Minibinder designs against a Sphingobacteriaceae acyl-CoA thioesterase

The target was an acyl-CoA thioesterase from Sphingobacteriaceae, possibly a single domain of it.

Target sequence: MTQKDHLEDFKFRTPVEIRFIDLDAFRHVNNAIYLTYCEVARTKYWQEVIKWDWNLMGIIIASATIDYIKPLTLKDQLLIYVRTSKVGNKSFELAYILTSESQKGITIHAKAKTTCVCIDYNTNKTSLIPSDYKKTMEIETTGNVNKSS

Starting binder sequence: SAFESAEEFVRARGLDPALFDPEKIESLLRRARERGENLDAAAIPSPDGSRVSVFIFLSDPDRPGRVHAHFVAMFRDPADAALLVEWLKAQQ

The two are predicted to dock like this:
């Protein structure tokens, strides 16, 4: 658990739809579906913040850690916060906070991290992060995000 | 009839993975058995729908609130991914 898992460190968030088919027999979202919600959110993050052209450079999720804190239900208005937390040469880490918003404020439901690896889908080999994307992600981890006030 | 390994299953069913790590699968299956971890599996499509990644999920039954997901294969065909997911779930 790091101090960078606080909501104030995240600039990007997006709503994600919870569907009835996502629920188990006890009306809770199945644990594996949280990764699907993270995928929806990171796709929008890549499109809007990084300007990623995922048709040209592929990404695989090598691993993830998910800490489930409070179950999601169909009534929750799910908002997922996403940021780049670490940047390597071929890989990077995204951090996520899954929240719901109500008149009482924000509830944290889960925290996740994914290790993402760039892959060339034509060759199925790992690739370097495109330099423009790497620069943007490095600003996200070390730049003005942490010093904004 | 059961297959001895993920590699035998993929070969016998004629599945065509773009990426496939049978040694990692066997290591994770053995780890789950030795540690008594809960094991699940799922297929997660890429954003453009051109690929499907298969993950093994492990959690300590004493700490079910923390789950670790491990990438083990990638397919172009979602039907192939689904067959591997079902085989993985049957190993627990």
């Amino acid at each position: 658990m790091t101090q960078k898992d606080h909501l104030e460190d995240f600039k990007f968030r997006t709503p994600v739809e919870i569907r009835f088919i996502d629920l188990d027999a006890f009306r809770h979202v199945n644990n594996a579906i949280y990764l699907t919600y993270c995928e929806v959110a990171r796709t929008k993050y890549w499109q809007e913040v990084i300007k990623w052209d995922w048709n040209l450079m592929g990404i695989i999720i090598a691993s993830a850690t998910i800490d489930y804190i409070k179950p999601l239900t169909l009534k929750d208005q799910l908002l997922i916060y996403v940021r780049t937390s670490k940047v390597g040469n071929k890989s990077f880490e995204l951090a996520y906070i899954l929240t719901s918003e109500s008149q009482k404020g924000i509830t944290i439901h889960a925290k996740a991290k994914t290790t993402c690896v760039c892959i060339d889908y034509n060759t199925n080999k790992t690739s370097l992060i495109p330099s423009d994307y790497k620069k943007t992600m490095e600003i996200e981890t070390t730049g003005n995000v942490n010093k904004s006030s | 009839s059961a297959f001895e390994s993920a590699e035998e299953f993929v070969r016998a069913r004629g599945l065509d993975p773009a990426l496939f790590d049978p040694e990692k699968i066997e290591s994770l299956l053995r780890r789950a058995r030795e540690r008594g971890e809960n094991l699940d599996a799922a297929a997660i499509p890429s954003p453009d729908g051109s690929r499907v990644s298969v993950f093994i999920f492990l959690s300590d039954p004493d700490r079910p609130g923390r789950v670790h997901a491990h990438f083990v294969a990638m397919f172009r065909d979602p039907a192939d991914a689904a067959l591997l997911v079902e085989w993985l779930k049957a190993q627990q």

All structures and binding effects here were computed, and only experiments could confirm them.

The first design combined Ile44Met, in the binder's second strand, with Arg51Tyr, in a loop. Ile44 had packed against target Leu35, and Arg51 had rested on target Tyr121 and hydrogen-bonded to its backbone. Predicted binding was about the same, so the starting design remained the incumbent. Met44 kept the Leu35 contact, and Tyr51 kept the packing without the hydrogen bond, suggesting that this bond mattered little.

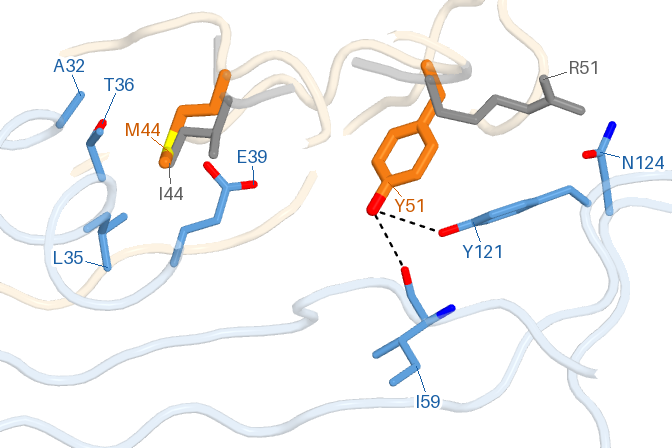
Ile44Met and Arg51Tyr near target Leu35 and Tyr121, with old side chains in gray, new ones in orange and target residues in blue. In every panel, a dashed line is a polar contact in that particular model; only those that persist from model to model count as bonds in the text.

Ala69Pro changed a fourth-strand residue whose backbone had hydrogen-bonded to that of target Ala64. The result was a large predicted loss, and the binder could no longer be placed reliably. Proline lacks an amide hydrogen and restricts the backbone, so it probably disrupted the pairing of binder and target strands.

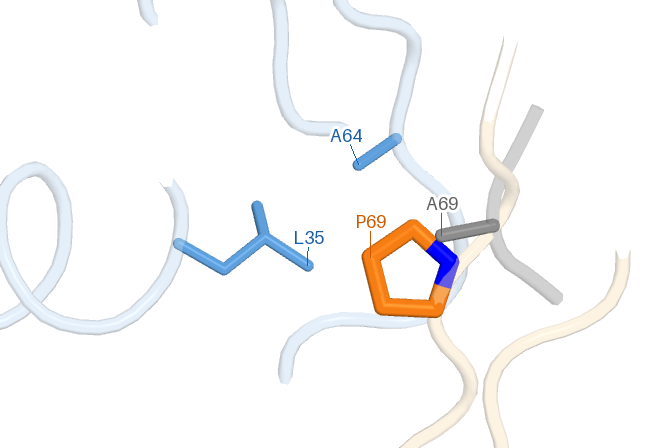
Ala69Pro with target Leu35 and Ala64.

Ala18Glu, in the first strand, was paired with the loop mutation Pro47Ala. Ala18 had only grazed target Asn124, while Pro47 had packed against target Thr43. The predicted effect was neutral, and neither was kept. Glu18 stayed on the fringe, and Ala47 exchanged the packing for a backbone hydrogen bond to target Glu39, perhaps an even trade.

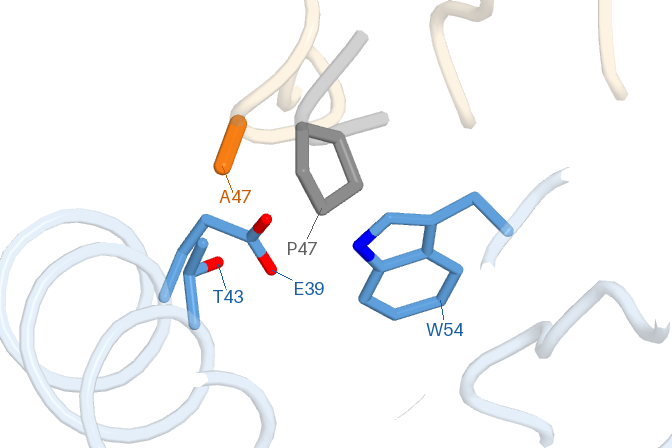
Pro47Ala with target Glu39, Thr43 and Trp54.

Pro47Phe and Phe71Glu replaced the proline on target Thr43 and a fourth-strand residue that had packed against target Ile60 and Ala62, pairing with the latter's backbone. This design scored far below the incumbent. The binder shifted, Phe47 met target Thr36 and Val40, and Glu71 hardly reached the target. A charge beside nonpolar residues may have been costly, as may the added bulk at 47.

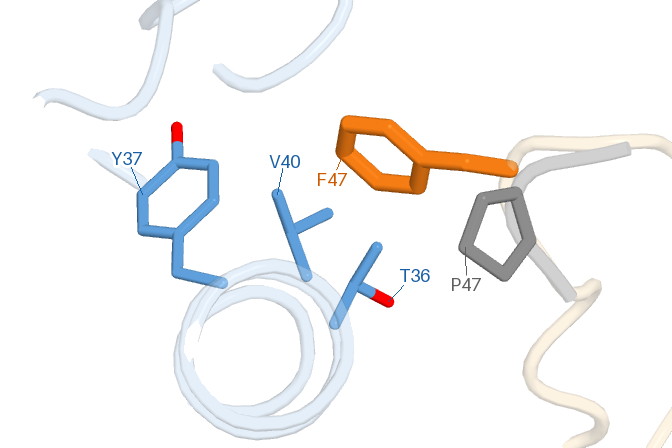
Pro47Phe with target Thr36, Tyr37 and Val40, the old binder overlaid on the new pose.

Pro45Met and Met74Glu altered the second and fourth strands, where Pro45 had brushed target Glu39 and Met74 had packed against target Tyr121. Predicted binding hardly moved, and the incumbent stayed. Met45 only skimmed target Thr36 and Glu74 made no lasting contact, so the Tyr121 packing appeared dispensable.

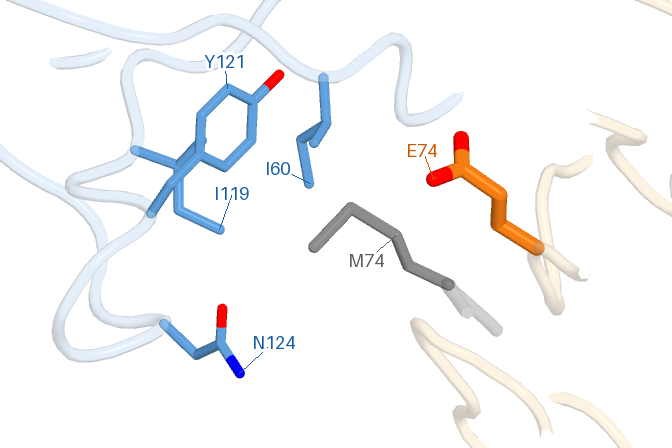
Met74Glu with target Ile60, Ile119, Tyr121 and Asn124.

Ile44Val shortened the side chain on target Leu35, while Arg66Glu reversed the charge of a fourth-strand residue that had packed against target Thr65 and formed a salt bridge with target Asp67. The pair gave a predicted gain and became the incumbent. Val44 touched target Thr36 as well as Leu35, and the backbone of binder Pro45 gained a hydrogen bond to Thr36. Glu66 made little contact. The smaller valine may have let the strand settle against the target helix, although the mutations were not tested separately.

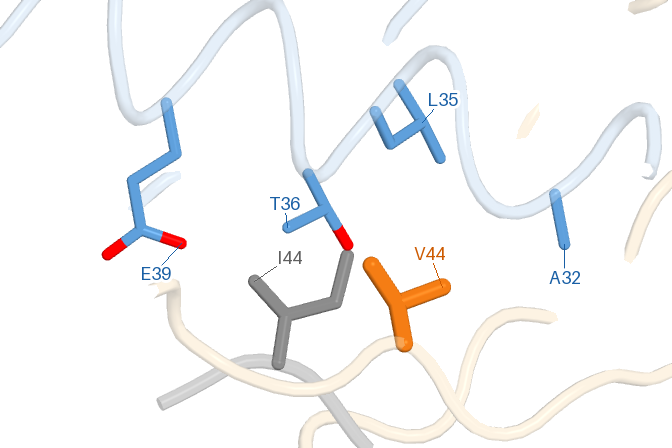
Ile44Val with target Ala32, Leu35, Thr36 and Glu39.

Val44Tyr and Pro47Tyr put aromatic rings where valine had met target Leu35 and Thr36 and proline now lay against target Glu39 and Val40. Predicted binding was much weaker, and no dependable pose emerged. One or both rings were probably too large for this closely fitted helical surface.

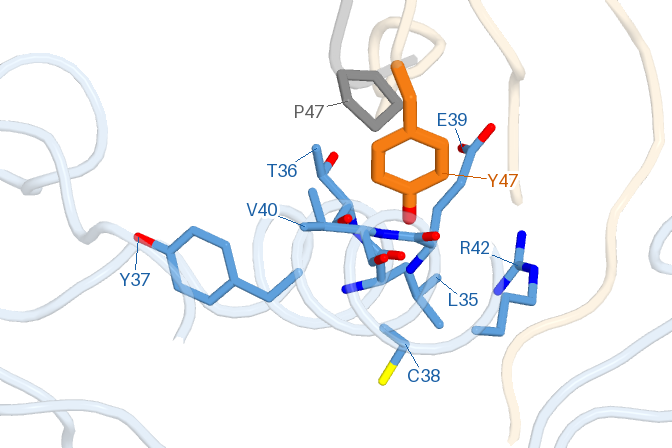
Pro47Tyr near target Thr36, Glu39 and Val40, the variant overlaid on the earlier design's pose.

Val44Glu alone changed the same contact with target Leu35 and Thr36. Its predicted effect was negative. The binder moved, Glu44 formed a salt bridge with target Arg42, and binder Pro45 lost its hydrogen bond to Thr36. The ion pair apparently could not make up for the lost nonpolar fit.

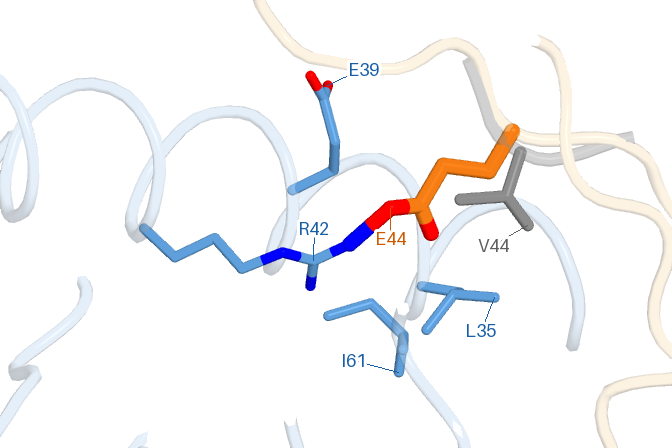
Val44Glu with target Leu35, Glu39 and Arg42, the old binder overlaid on the new pose.

Phe55Trp enlarged a third-strand residue that had packed against target Leu35. The design scored above the incumbent and replaced it. Trp55 kept Leu35 and also reached target Ile61 and Ser63, so the broader ring probably helped by spanning the target's helix and strand.

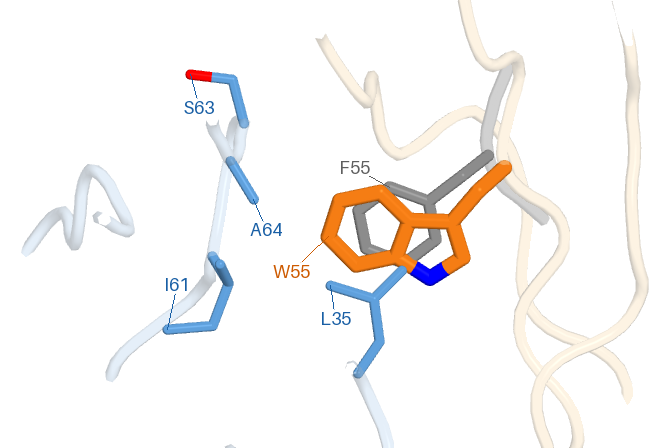
Phe55Trp with target Leu35, Ile61, Ser63 and Ala64.

Pro45Lys was tried with Glu66Leu. Pro45 had packed against target Ile33 besides bonding to target Thr36, and Glu66 had lain loosely by target Ile66 and Asp67. A large predicted loss followed. Leu66 packed against target Thr65 and Asp67, and Lys45 kept the backbone bond, but the Ile33 contact disappeared, as did binder Pro47's contact with Thr36. Losing the proline's fit to the helix was a plausible cause, though not an isolated one.

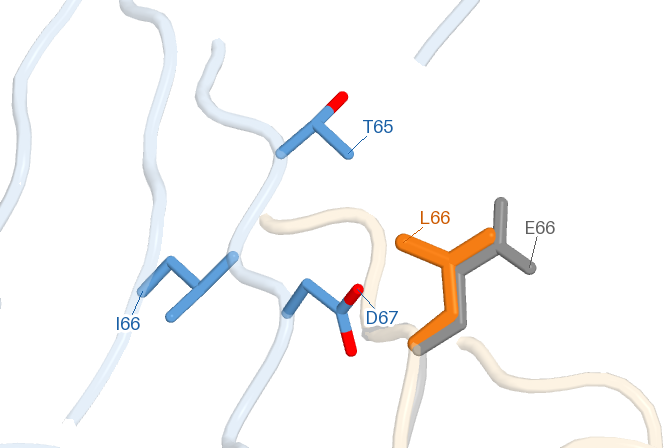
Glu66Leu with target Thr65, Ile66 and Asp67.

Phe57Ile removed a third-strand ring from target Ala32 and Leu35. The design scored level with the incumbent and was not adopted. Ile57 had no persistent target contact, suggesting that the ring's packing contributed little.

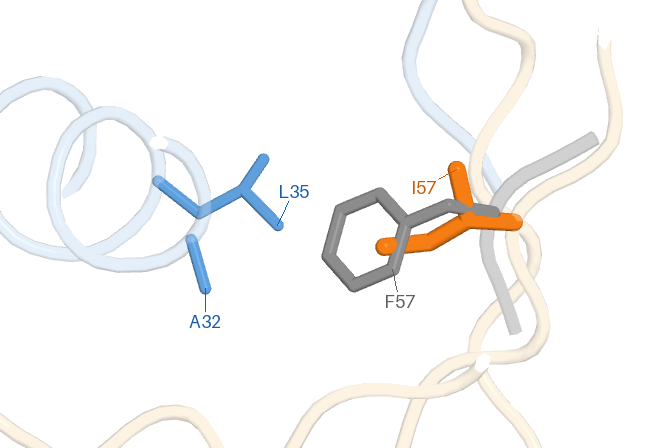
Phe57Ile with target Ala32 and Leu35.

Pro45Leu and Trp55Met replaced the proline on target Ile33 and Thr36 and the tryptophan on target Leu35, Ile61 and Ser63. The predicted effect was strongly negative, leaving the binder's placement uncertain. Both mutations swapped rigid rings for flexible chains, which may have loosened the fit, but their shares could not be separated.

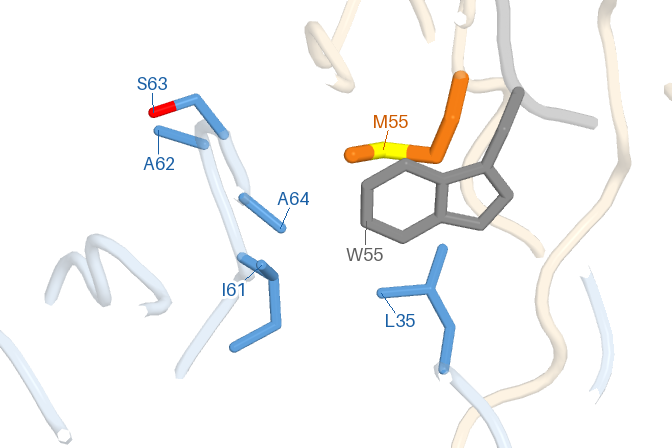
Trp55Met with target Leu35, Ile61, Ser63 and Ala64.

Ser46Tyr changed a loop residue that had just reached target Thr36 and Glu39, and His68Val changed a fourth-strand residue hydrogen-bonded to target Thr65. Together they scored well below the incumbent. Tyr46 packed against Glu39 and Val68 against Thr65, while binder Pro45 and Ala69 lost their packing on target Ile33 and Ala64, respectively. Crowding in the loop or the missing hydrogen bond could have been responsible.

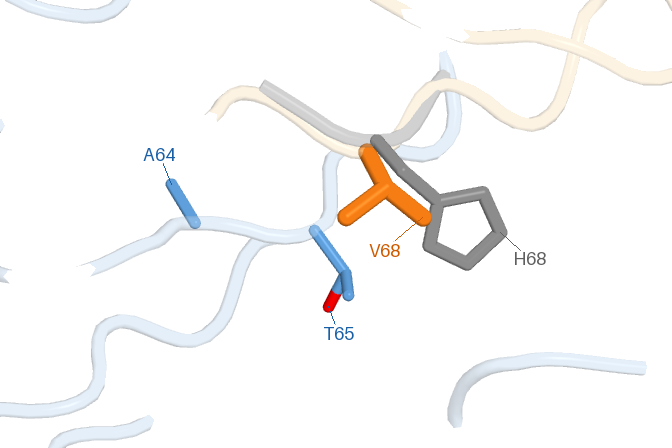
His68Val with target Ala64 and Thr65.

Pro47Lys and Gly65Asp introduced charges into two loops. Pro47 had covered target Thr36, Glu39 and Val40, and Gly65 had paired with the backbone of target Tyr68. Predicted binding was weaker. Asp65 kept that pairing, and Lys47 traded Thr36 for target Thr43 and a backbone hydrogen bond to Glu39. The contacts did not clearly explain the loss.

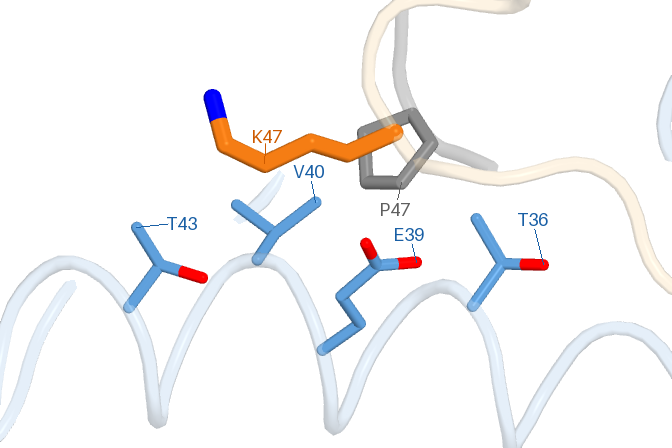
Pro47Lys with target Thr36, Glu39, Val40 and Thr43.

Gly65Asn gave a neutral side chain to the glycine paired with target Tyr68. Predicted binding was stronger, making this the incumbent. Asn65 retained the backbone bond and added packing against Tyr68. That probably outweighed the loss of hydrogen bonds from binder His68 to target Thr65 and from binder Phe71 to target Ala62.

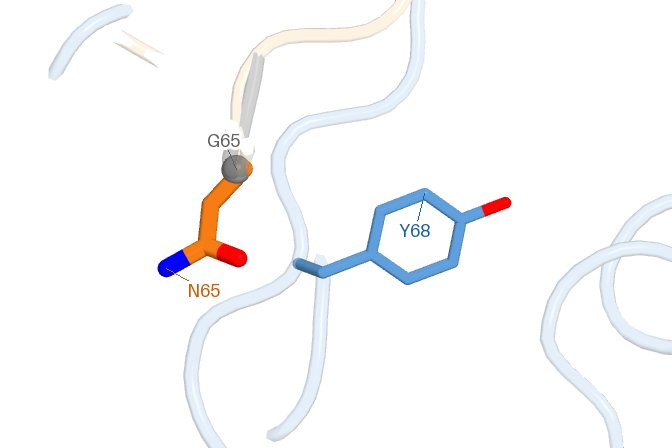
Gly65Asn with target Tyr68.

Val44Ile and Trp55Phe restored two starting residues. Val44 had been touching target Ala32, Leu35 and Thr36, and Trp55 target Leu35 and Ser63. The design suffered a large predicted loss. The binder shifted, Phe55 touched only target Ile61, and binder residues 44, 45 and 47 all lost Thr36. This supported the idea that valine and tryptophan together seated the binder on the helix.

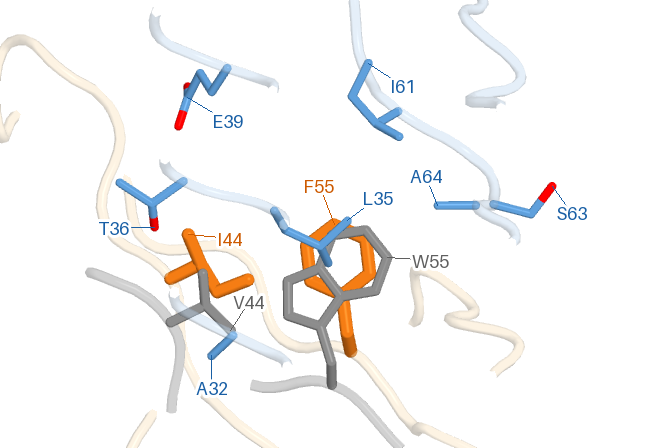
Val44Ile and Trp55Phe with target Ala32, Leu35, Thr36, Ile61 and Ser63.

Glu66Arg and Phe71Pro both changed the fourth strand. Glu66 had sat near the like charge of target Asp67, and Phe71 had by now only glancing contact with target Ile61 and Ala62. The predicted effect was positive, and the design became the incumbent. Arg66 recovered its salt bridge, Pro71 packed against Ala62, and binder Trp55 moved from target Ser63 to Ala64. Relief of charge repulsion may have contributed, and proline was perhaps tolerated because position 71 had already lost its backbone bond.

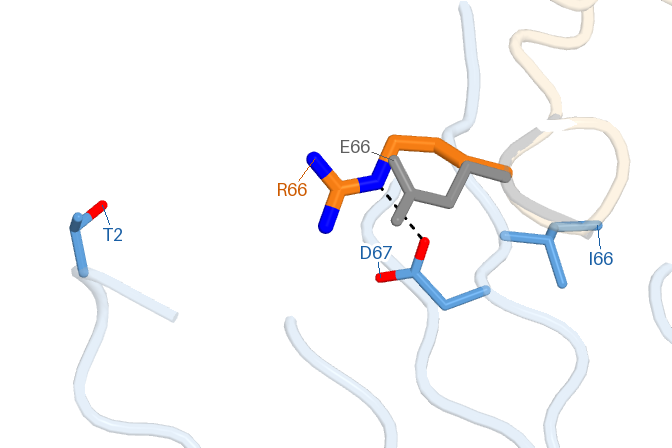
Glu66Arg with target Ile66 and Asp67.

Asn65Lys and Ala69Met changed residues paired with the backbones of target Tyr68 and Ala64, respectively, with Asn65 also packing against Tyr68. There was no appreciable predicted gain or loss, so the incumbent stood. Both backbone bonds survived. Lys65 lost the packing, while Met69 reached target Leu35, Ala64, Ile66 and Tyr68, so the effects may have cancelled.

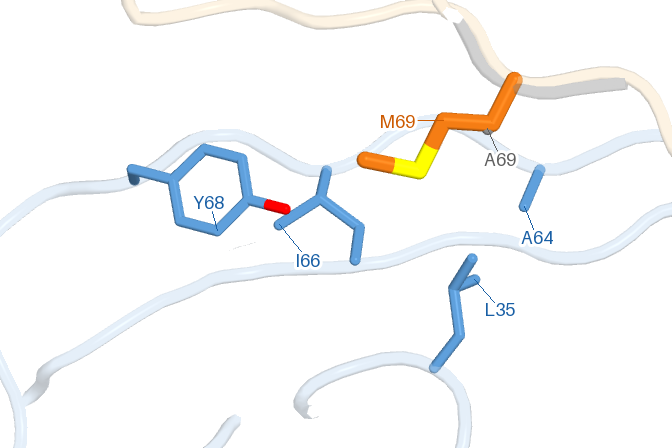
Ala69Met with target Leu35, Ala64, Ile66 and Tyr68.

The best design overall carried Ile44Val, Phe55Trp, Gly65Asn and Phe71Pro, with Arg66 restored. It scored far above the start, and its interface was predicted with confidence.

Final binder sequence: SAFESAEEFVRARGLDPALFDPEKIESLLRRARERGENLDAAAVPSPDGSRVSVWIFLSDPDRPNRVHAHPVAMFRDPADAALLVEWLKAQQ

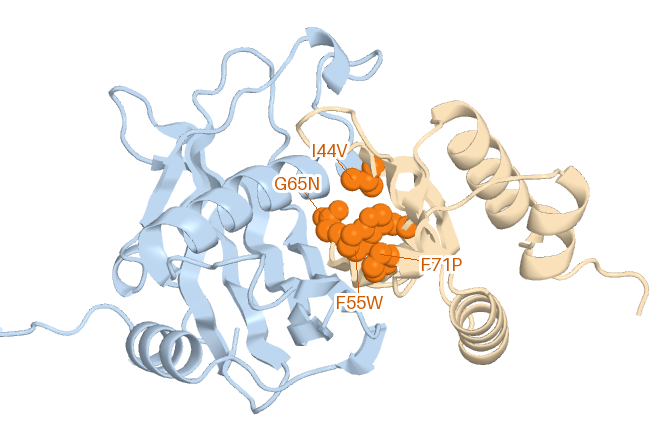
The final complex, with the target in pale blue, the binder in pale orange and side chains that differ from the start as orange spheres.

The predictions favored a binder that paired with the target's strand while fitting closely against its helix. Binder positions 65, 67 and 69 supplied backbone bonds to target Tyr68, Ile66 and Ala64. Along that stretch, asparagine was preferred to glycine at 65, and the best design had arginine at 66 opposite target Asp67, histidine at 68 on target Thr65 and proline at 71 on target Ala62, though these last choices were never isolated. The helical surface from target Ala32 to Val40 suited compact nonpolar residues, namely binder Val44, Pro45 and Pro47, with a broad tryptophan at 55 reaching from target Leu35 to the strand. Binder positions 18, 51, 57 and 74 appeared tolerant. The predictions argued against proline at 69 and glutamate at 44 and, less firmly because the mutations came in pairs, against aromatic bulk at 44, 46 or 47 and against replacing Pro45 once it rested on target Ile33.